# Side-chain substitutions in a nanobody against a DUF2218 protein

The target is a DUF2218 domain-containing protein from Actinomycetes.

Target sequence: MTNTATATVATTAAPRYAKQLASHLGRRSEIKEIGEDIAIVLTVGECRLHSTPEALELTATADTEEDLKTVTRVVGSHLERFGQRNELAVDWNY

Starting nanobody, numbered sequentially along the chain: EVQLVESGGGLVQPGGSLRLSCTASGMDLRDALTGWYRQAPGNQRELAATIDSTPFTDYADSVKGRFTISRDKNTVYLQMNSLKPEDTAVYYCHLTDDSPNWELKDYWGQGTQVTVSS

This is the structural model for those sequences.
């Protein structure tokens, strides 16, 4: 059973933020390139990043709700830190 | 424990230059989000510049074009040109990295004074 959460982060710099996330989180996680998308594969689940000209779209998946909350916290907090000067906020839909 | 040691501050005339250095022990700065914050008397601490692992650099509007951030394995630098009295502040080296459970950890230097006399 797969648990899923999504977020859409409004930004005109989605490819930059996706690259920042992959560069940083890839120190201790696997990064897969799937077409134009990036998947961050953590121990407890993964998050797929899809860039559009107006947004970075995030799809987190995990086997349990607890692990899903971990994936969303890790990806969300790091993205908010990288986007701090632009006051990015990541609001997850579970 | 990560320790940050700043140097390079001082007194300079308007239009002058200074180069700040911050040496980190215990980690590779090329993998972290590092930067410089500053705090003028009576103000809150504000971001001046950051550099991350990509490396993407970002600057406050007030210093863009005049300050340049760079780094190597264990040292982050701030080249400050065309200094103005408004740049007078204590400059703090800042590092963000992770605990083993992906909690963000912030580390701060003790600060170095930059004074631009008018």
């Amino acid at each position: 059973m797969t648990n899923t959460a999504t977020a859409t982060v409004a930004t005109t710099a989605a490819p930059r933020y996706a690259k920042q996330l992959a560069s940083h989180l890839g120190r201790r996680s696997e990064i897969k390139e799937i077409g134009e998308d990036i998947a961050i594969v953590l121990t407890v689940g993964e998050c797929r990043l899809h860039s559009t000209p107006e947004a970075l779209e995030l799809t987190a998946t995990a086997d349990t709700e607890e692990d899903l909350k971990t994936v969303t916290r890790v990806v969300g907090s790091h993205l908010e830190r990288f986007g701090q000067r632009n006051e990015l906020a990541v609001d997850w839909n579970y | 424990e990560v320790q940050l040691v700043e140097s390079g501050g001082g007194l300079v005339q308007p239009g002058g230059s200074l180069r700040l250095s911050c040496t980190a022990s215990g980690m590779d700065l090329r993998d972290a989000l590092t930067g410089w914050y500053r705090q003028a008397p009576g103000n809150q601490r504000e971001l001046a510049a950051t550099i991350d692992s990509t490396p993407f650099t970002d600057y406050a509007d007030s210093v863009k074009g005049r300050f340049t951030i760079s780094r190597d394995k264990n040292t982050v630098y701030l080249q400050m040109n065309s200094l103005k009295p408004e740049d007078t502040a204590v400059y703090y080296c800042h590092l963000t990295d992770d605990s083993p459970n992906w909690e963000l950890k912030d580390y701060w230097g003790q600060g170095t004074q930059v004074t631009v006399s008018s």

All structures and outcomes here come from computation, and no affinity has been measured.

## S53L/F56I/D97W

The first variant, S53L/F56I/D97W, is predicted to diminish binding. In CDR2, Leu53 trades a hydrogen bond with target Ser23 for close contact with Ser23 and His24, while Ile56 rests against target Arg16 and Gln20, as the phenylalanine did. In CDR3, Trp97 only grazes target Arg27, with which Asp97 formed a salt bridge. The added hydrophobic bulk may be a poor exchange for polar contacts, although the three effects cannot be separated.

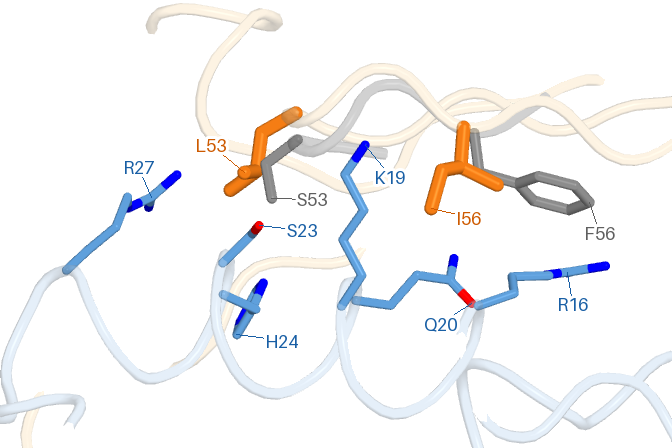
F56I and S53L near target Arg16, Gln20, Ser23 and His24, with old side chains in gray, new ones in orange and target residues in blue. The close-ups each come from a single predicted structure, whose polar contacts are dashed; only those that persist from model to model count as bonds in the text.

## N101T/W102G

With N101T/W102G in CDR3, predicted binding is essentially unchanged. The binder's Trp102 lay against target Leu25, Arg28, Leu42, Val74 and His78, a partly hydrophobic patch that glycine scarcely reaches. Position 101 also loses its backbone hydrogen bond to target Arg73. The contacts do not explain why these losses cost so little, and the starting design is retained.

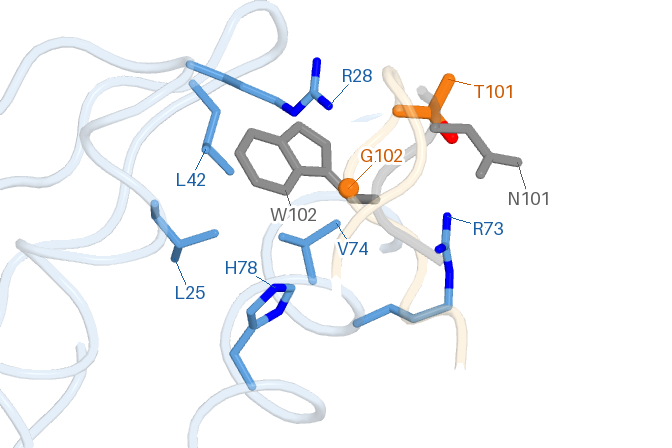
W102G and N101T beside target Leu25, Arg28, Leu42, Arg73, Val74 and His78.

## L33Q/F56Q

L33Q/F56Q is expected to reduce affinity. In CDR1, Gln33 forms a hydrogen bond with target Gln20 but gives up the leucine's contact with target Arg81. Gln56 still touches target Arg16, though no longer Gln20. Arginine offers a hydrocarbon stem and a flat charged end, and nonpolar side chains may cover these surfaces better than glutamine does.

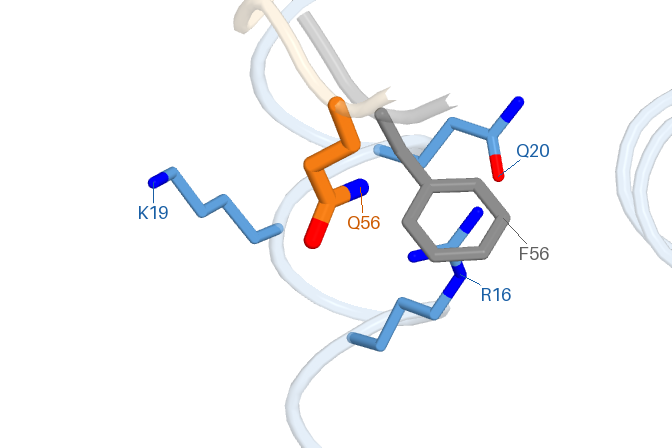
F56Q alongside target Arg16, Lys19 and Gln20.

## D58Q/L104T/D106Q

Predicted binding is sharply reduced by D58Q/L104T/D106Q, and the variant cannot be placed reliably on the target. In the starting design, the binder's Asp58 and Asp106 form salt bridges with target Arg85 and Arg81, respectively, and its Leu104 lies along the helix bearing target Ser77, His78 and Arg81. Neutralizing both aspartates while shortening the leucine plausibly removes too much support at once.

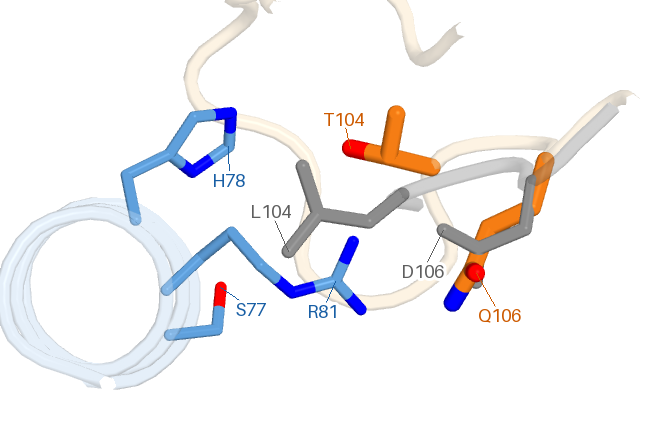
L104T and D106Q near target Ser77, His78 and Arg81, with the variant superimposed on the earlier design's pose.

## D52S/Y59Q/D98E

The combination D52S/Y59Q/D98E is predicted to be harmful. Ser52 stays beside target Gln20 but loses the aspartate's hydrogen bond, while Gln59 gains a backbone hydrogen bond to target Arg85. In CDR3, the longer Glu98 keeps the bonds to target His24 and Arg27 and adds a salt bridge with Arg28, but loses hold of His78. The lost hydrogen bonds may matter more than the extra charge pair.

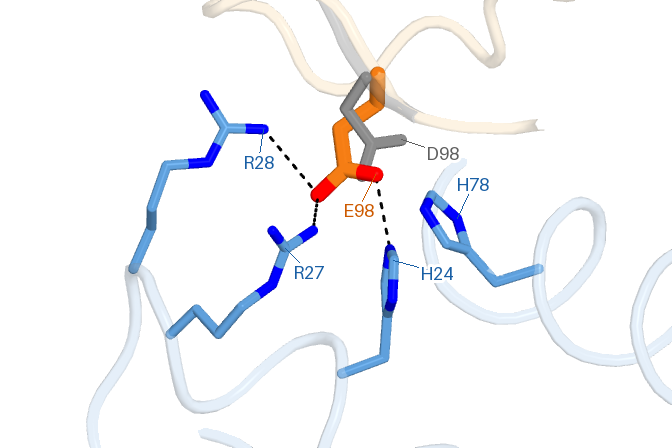
D98E among target His24, Arg27, Arg28 and His78.

## Y59F/L104R/D106Y

Y59F/L104R/D106Y is expected to reduce affinity greatly and yields no dependable model of the complex. The binder's Tyr59 had little contact to lose. However, arginine at 104 would put a positive charge next to target Arg81, just as tyrosine at 106 removes the negative charge that paired with it. An electrostatic mismatch is a reasonable inference.

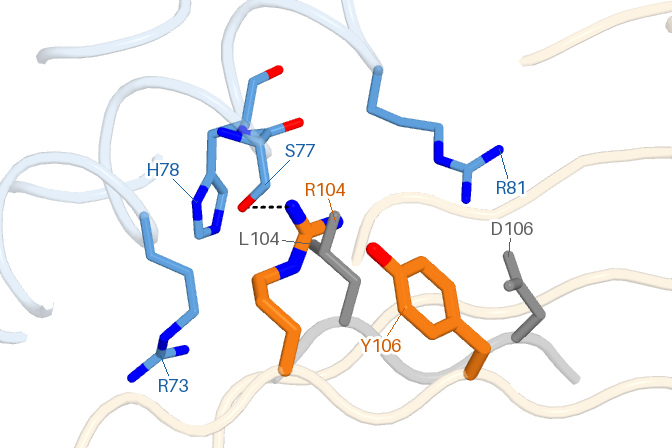
L104R and D106Y near target Arg73, Ser77, His78 and Arg81.

## A32K

The single CDR1 substitution A32K is predicted to boost binding. The alanine had no steady contact with the target, and the lysine sits near target Arg27, where like charges would ordinarily repel. The benefit may therefore be indirect: the binder's Leu33 now reaches target Phe82, and its Thr57 gains a backbone hydrogen bond to target Arg16, although Asp31 loses one to target Arg27. This variant becomes the best design so far.

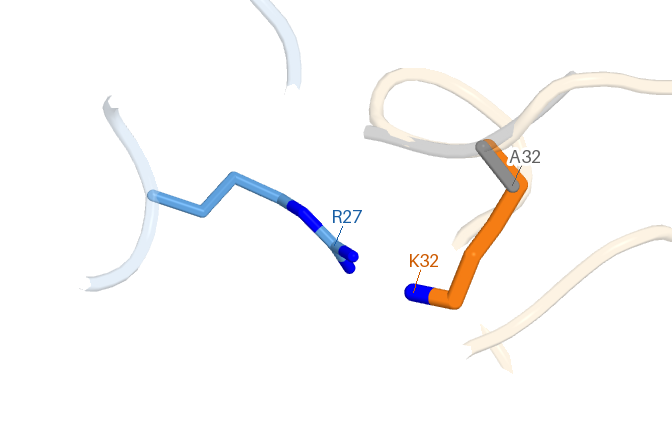
A32K next to target Arg27.

## D31S/S53K/T96K

Adding D31S/S53K/T96K to the Lys32 design is predicted to be very harmful, leaving the binding position uncertain. Beforehand, the binder's Asp31 touched target Arg27, and its Ser53 and Thr96 formed hydrogen bonds with target Ser23 and Arg81, respectively. Removing an acid and adding two lysines makes the binder more positive opposite an arginine-rich surface. Lys96 may be especially awkward beside Arg81, but it is not tested alone.

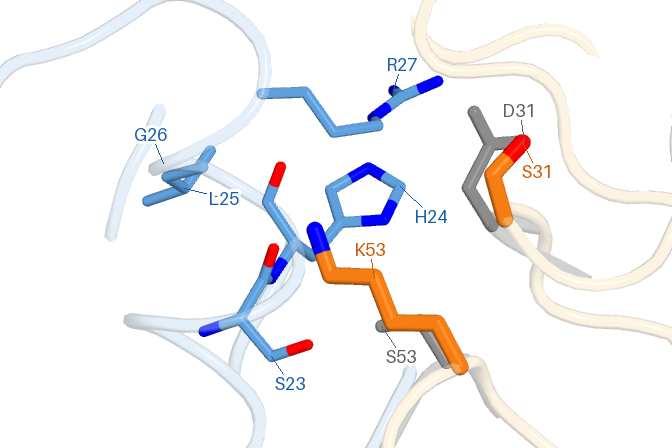
S53K and D31S near target Ser23, His24 and Arg27, with the variant overlaid on the earlier design's pose.

## F56E

On its own, F56E is predicted to diminish binding greatly. The glutamate forms a salt bridge with target Arg16, but the phenylalanine covered Arg16, Lys19 and Gln20 along a helix. Elsewhere, the binder's Leu33 loses target Arg81 and Phe82, and its framework Tyr37 loses a hydrogen bond to target Gln84. The ring probably helps seat the whole nanobody in a way that an exposed charge pair cannot.

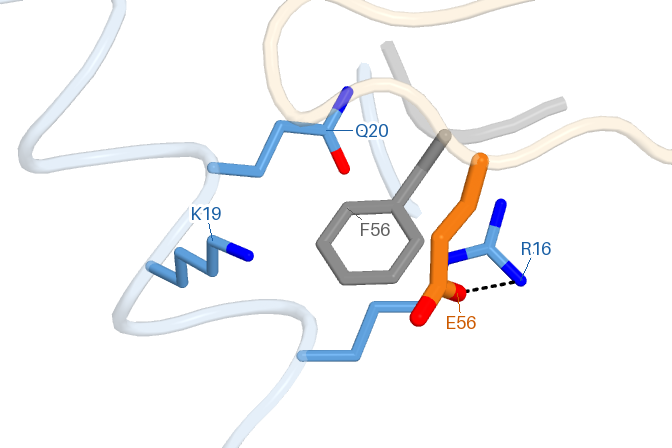
F56E facing target Arg16, Lys19 and Gln20.

## H94K

H94K, at the base of CDR3, is predicted to be harmless but brings no clear gain. The histidine only brushed target Arg81, and the lysine places a like charge nearby. Meanwhile, the salt bridge to target Arg27 passes from the binder's Asp97 to its Asp31. This peripheral position seems to tolerate a positive charge, but His94 is kept.

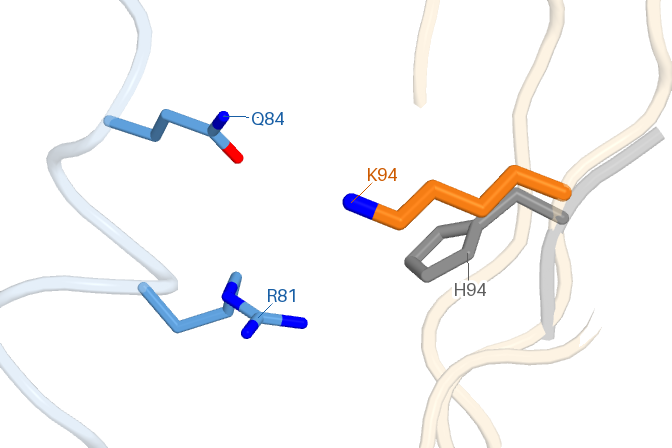
H94K near target Arg81 and Gln84.

## D52I/N101T/D106N

For D52I/N101T/D106N, predicted binding is reduced. Ile52 touches target Phe82 instead of hydrogen bonding with Gln20, and Thr101 preserves the backbone bond to target Arg73. Asn106 is close to aspartate in shape but uncharged, and the salt bridge with target Arg81 disappears. The polar contacts lost at binder positions 52 and 106 are the likeliest causes.

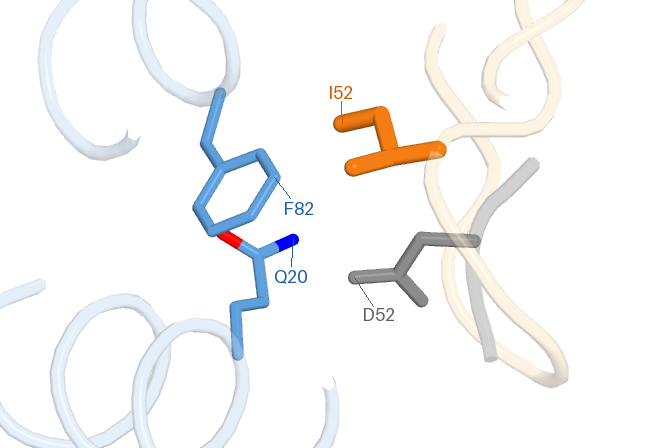
D52I with target Gln20 and Phe82.

## S53R/S99G

S53R/S99G is expected to enhance affinity. Arg53 retains a hydrogen bond with target Ser23, adds one to that residue's backbone and lies against target Arg27. Gly99 keeps the backbone hydrogen bond to target Arg28, which needs no side chain. Arginine's reach and multiple hydrogen-bond donors offer a plausible explanation, though glycine's flexibility could also contribute. The gain comes despite losing the salt bridge between binder Asp97 and target Arg27. Both substitutions join Lys32 in the best design so far.

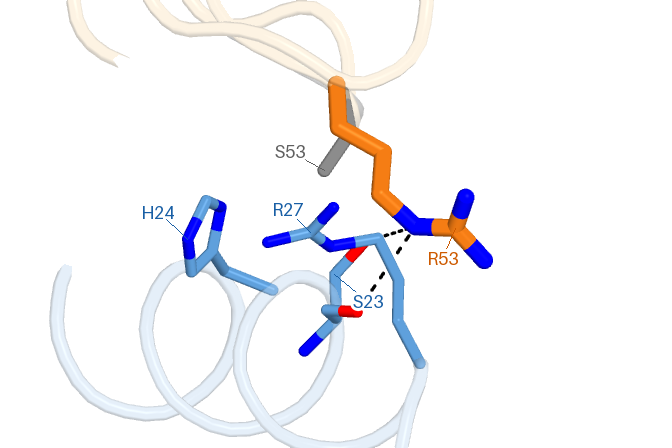
S53R beside target Ser23, His24 and Arg27.

## D31G/L33V/D58W

A large loss of predicted binding accompanies D31G/L33V/D58W. The smaller Gly31 and Val33 largely withdraw from target Arg27 and Arg81, respectively. Trp58 remains against target Arg85 but cannot reproduce the aspartate's salt bridges with Arg16 and Arg85. Poorer fit in CDR1 and lost charge pairing in CDR2 may both contribute.

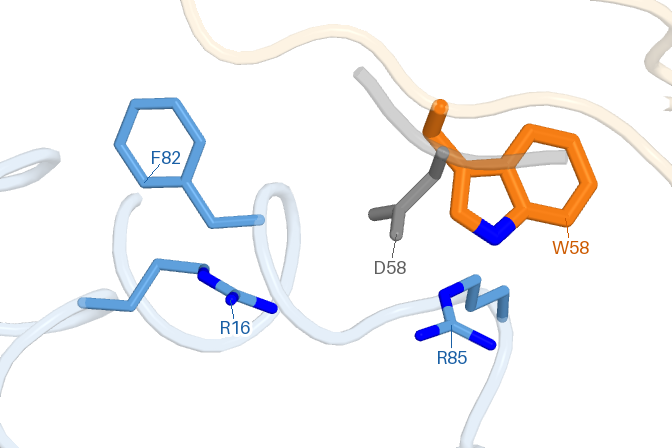
D58W near target Arg16, Phe82 and Arg85.

## R53K/D58F

R53K/D58F is predicted to diminish binding. Lys53 keeps the positive charge and the contact with target Arg27, but loses the hydrogen bonds to target Ser23. Phe58 touches target Arg85 at the expense of the salt bridges to Arg16 and Arg85. The result suggests that contact alone cannot replace these polar interactions, without showing which loss matters more.

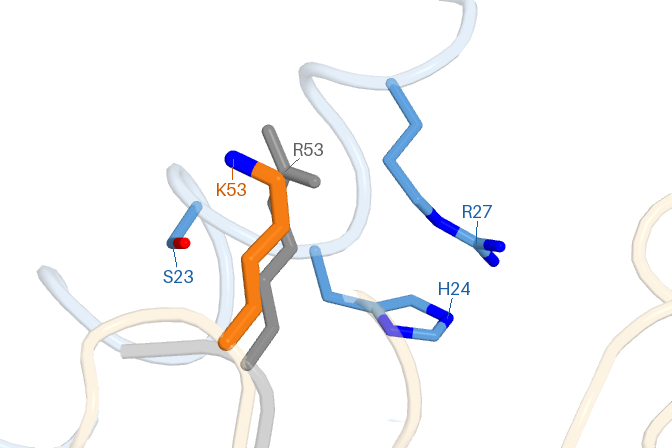
R53K beside target Ser23, His24 and Arg27.

## W102G

Tested alone in the best design so far, W102G is expected to reduce affinity. The tryptophan covered target Leu25, Arg28, Val74 and His78, whereas glycine makes only glancing contacts. Lost burial is the simplest explanation. The same substitution made little difference together with N101T in the starting design, so the ring's value appears to depend on the surrounding sequence.

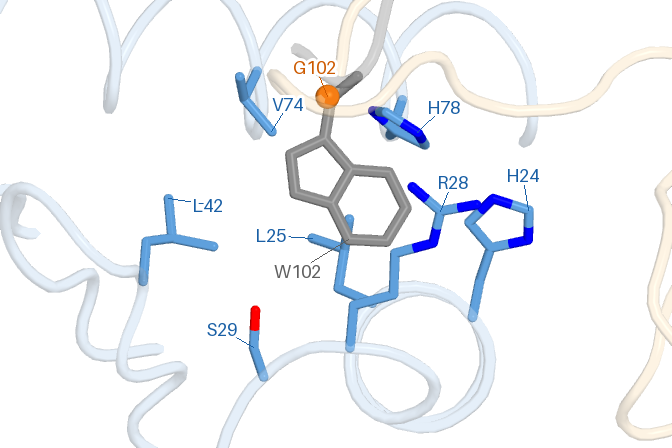
W102G near target Leu25, Arg28, Val74 and His78.

## T34V/D98T/N101D

With T34V/D98T/N101D, predicted binding is improved. Binder position 34 has no steady target contact before or after. Thr98 gives up the aspartate's interactions with target His24 and Arg27 but keeps a hydrogen bond to His78 and a backbone bond to Arg28. Asp101 loses the backbone bond to target Arg73. The binder's Asp52 and Arg53 now both lie against target His24, so a better fit there may offset these losses, although no single substitution can be credited. All three are carried forward.

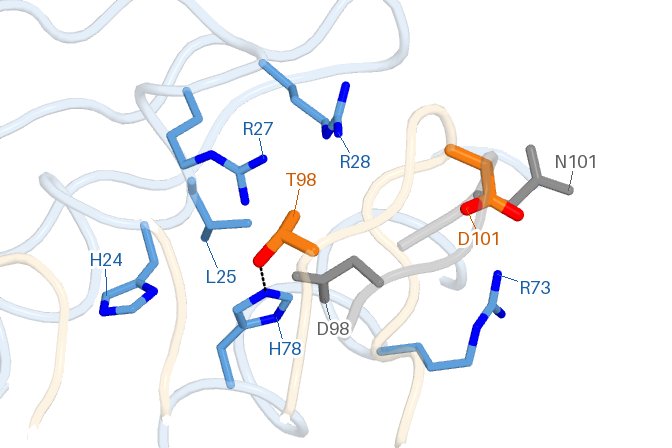
D98T and N101D near target His24, Arg27, Arg28, Arg73 and His78.

## The resulting design

The best design overall carries A32K/T34V/S53R/D98T/S99G/N101D. It is predicted to bind far better than the starting nanobody, and its interface is modelled with confidence.

Final sequence: EVQLVESGGGLVQPGGSLRLSCTASGMDLRDKLVGWYRQAPGNQRELAATIDRTPFTDYADSVKGRFTISRDKNTVYLQMNSLKPEDTAVYYCHLTDTGPDWELKDYWGQGTQVTVSS

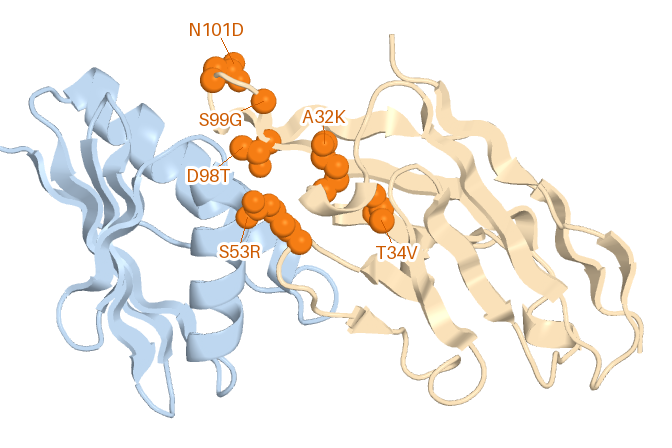
The final complex, with the target in pale blue, the binder in pale orange and side chains that differ from the start as orange spheres.

## What this target asks of a binder

The predictions favor nonpolar side chains against the target's helices, surrounded by well-placed polar groups. On the binder, Phe56 against target Arg16 has the clearest support, followed by Trp102 over the patch around target Leu42 and Val74. Leu33 and Leu104, which flank target Arg81, also appear worth keeping, though they change only in combinations.

Among polar residues, the predictions favor binder aspartates at 58 and 106 for target Arg85 and Arg81, and Asp52 for target Gln20. Arg53 suits target Ser23 and His24, while small residues at 98 and 99 suffice for backbone bonds to target Arg28. These preferences also rest on combined substitutions. Lys32 helps on its own, perhaps indirectly.

The changes to avoid, according to the predictions, are trading Phe56 for an acid, stripping the aspartates at 58 and 106, and probably placing positive charges at 96 or 104, close to target Arg81. Although the target surface is rich in arginine, a binder residue's position and fit appear to matter more than its charge alone.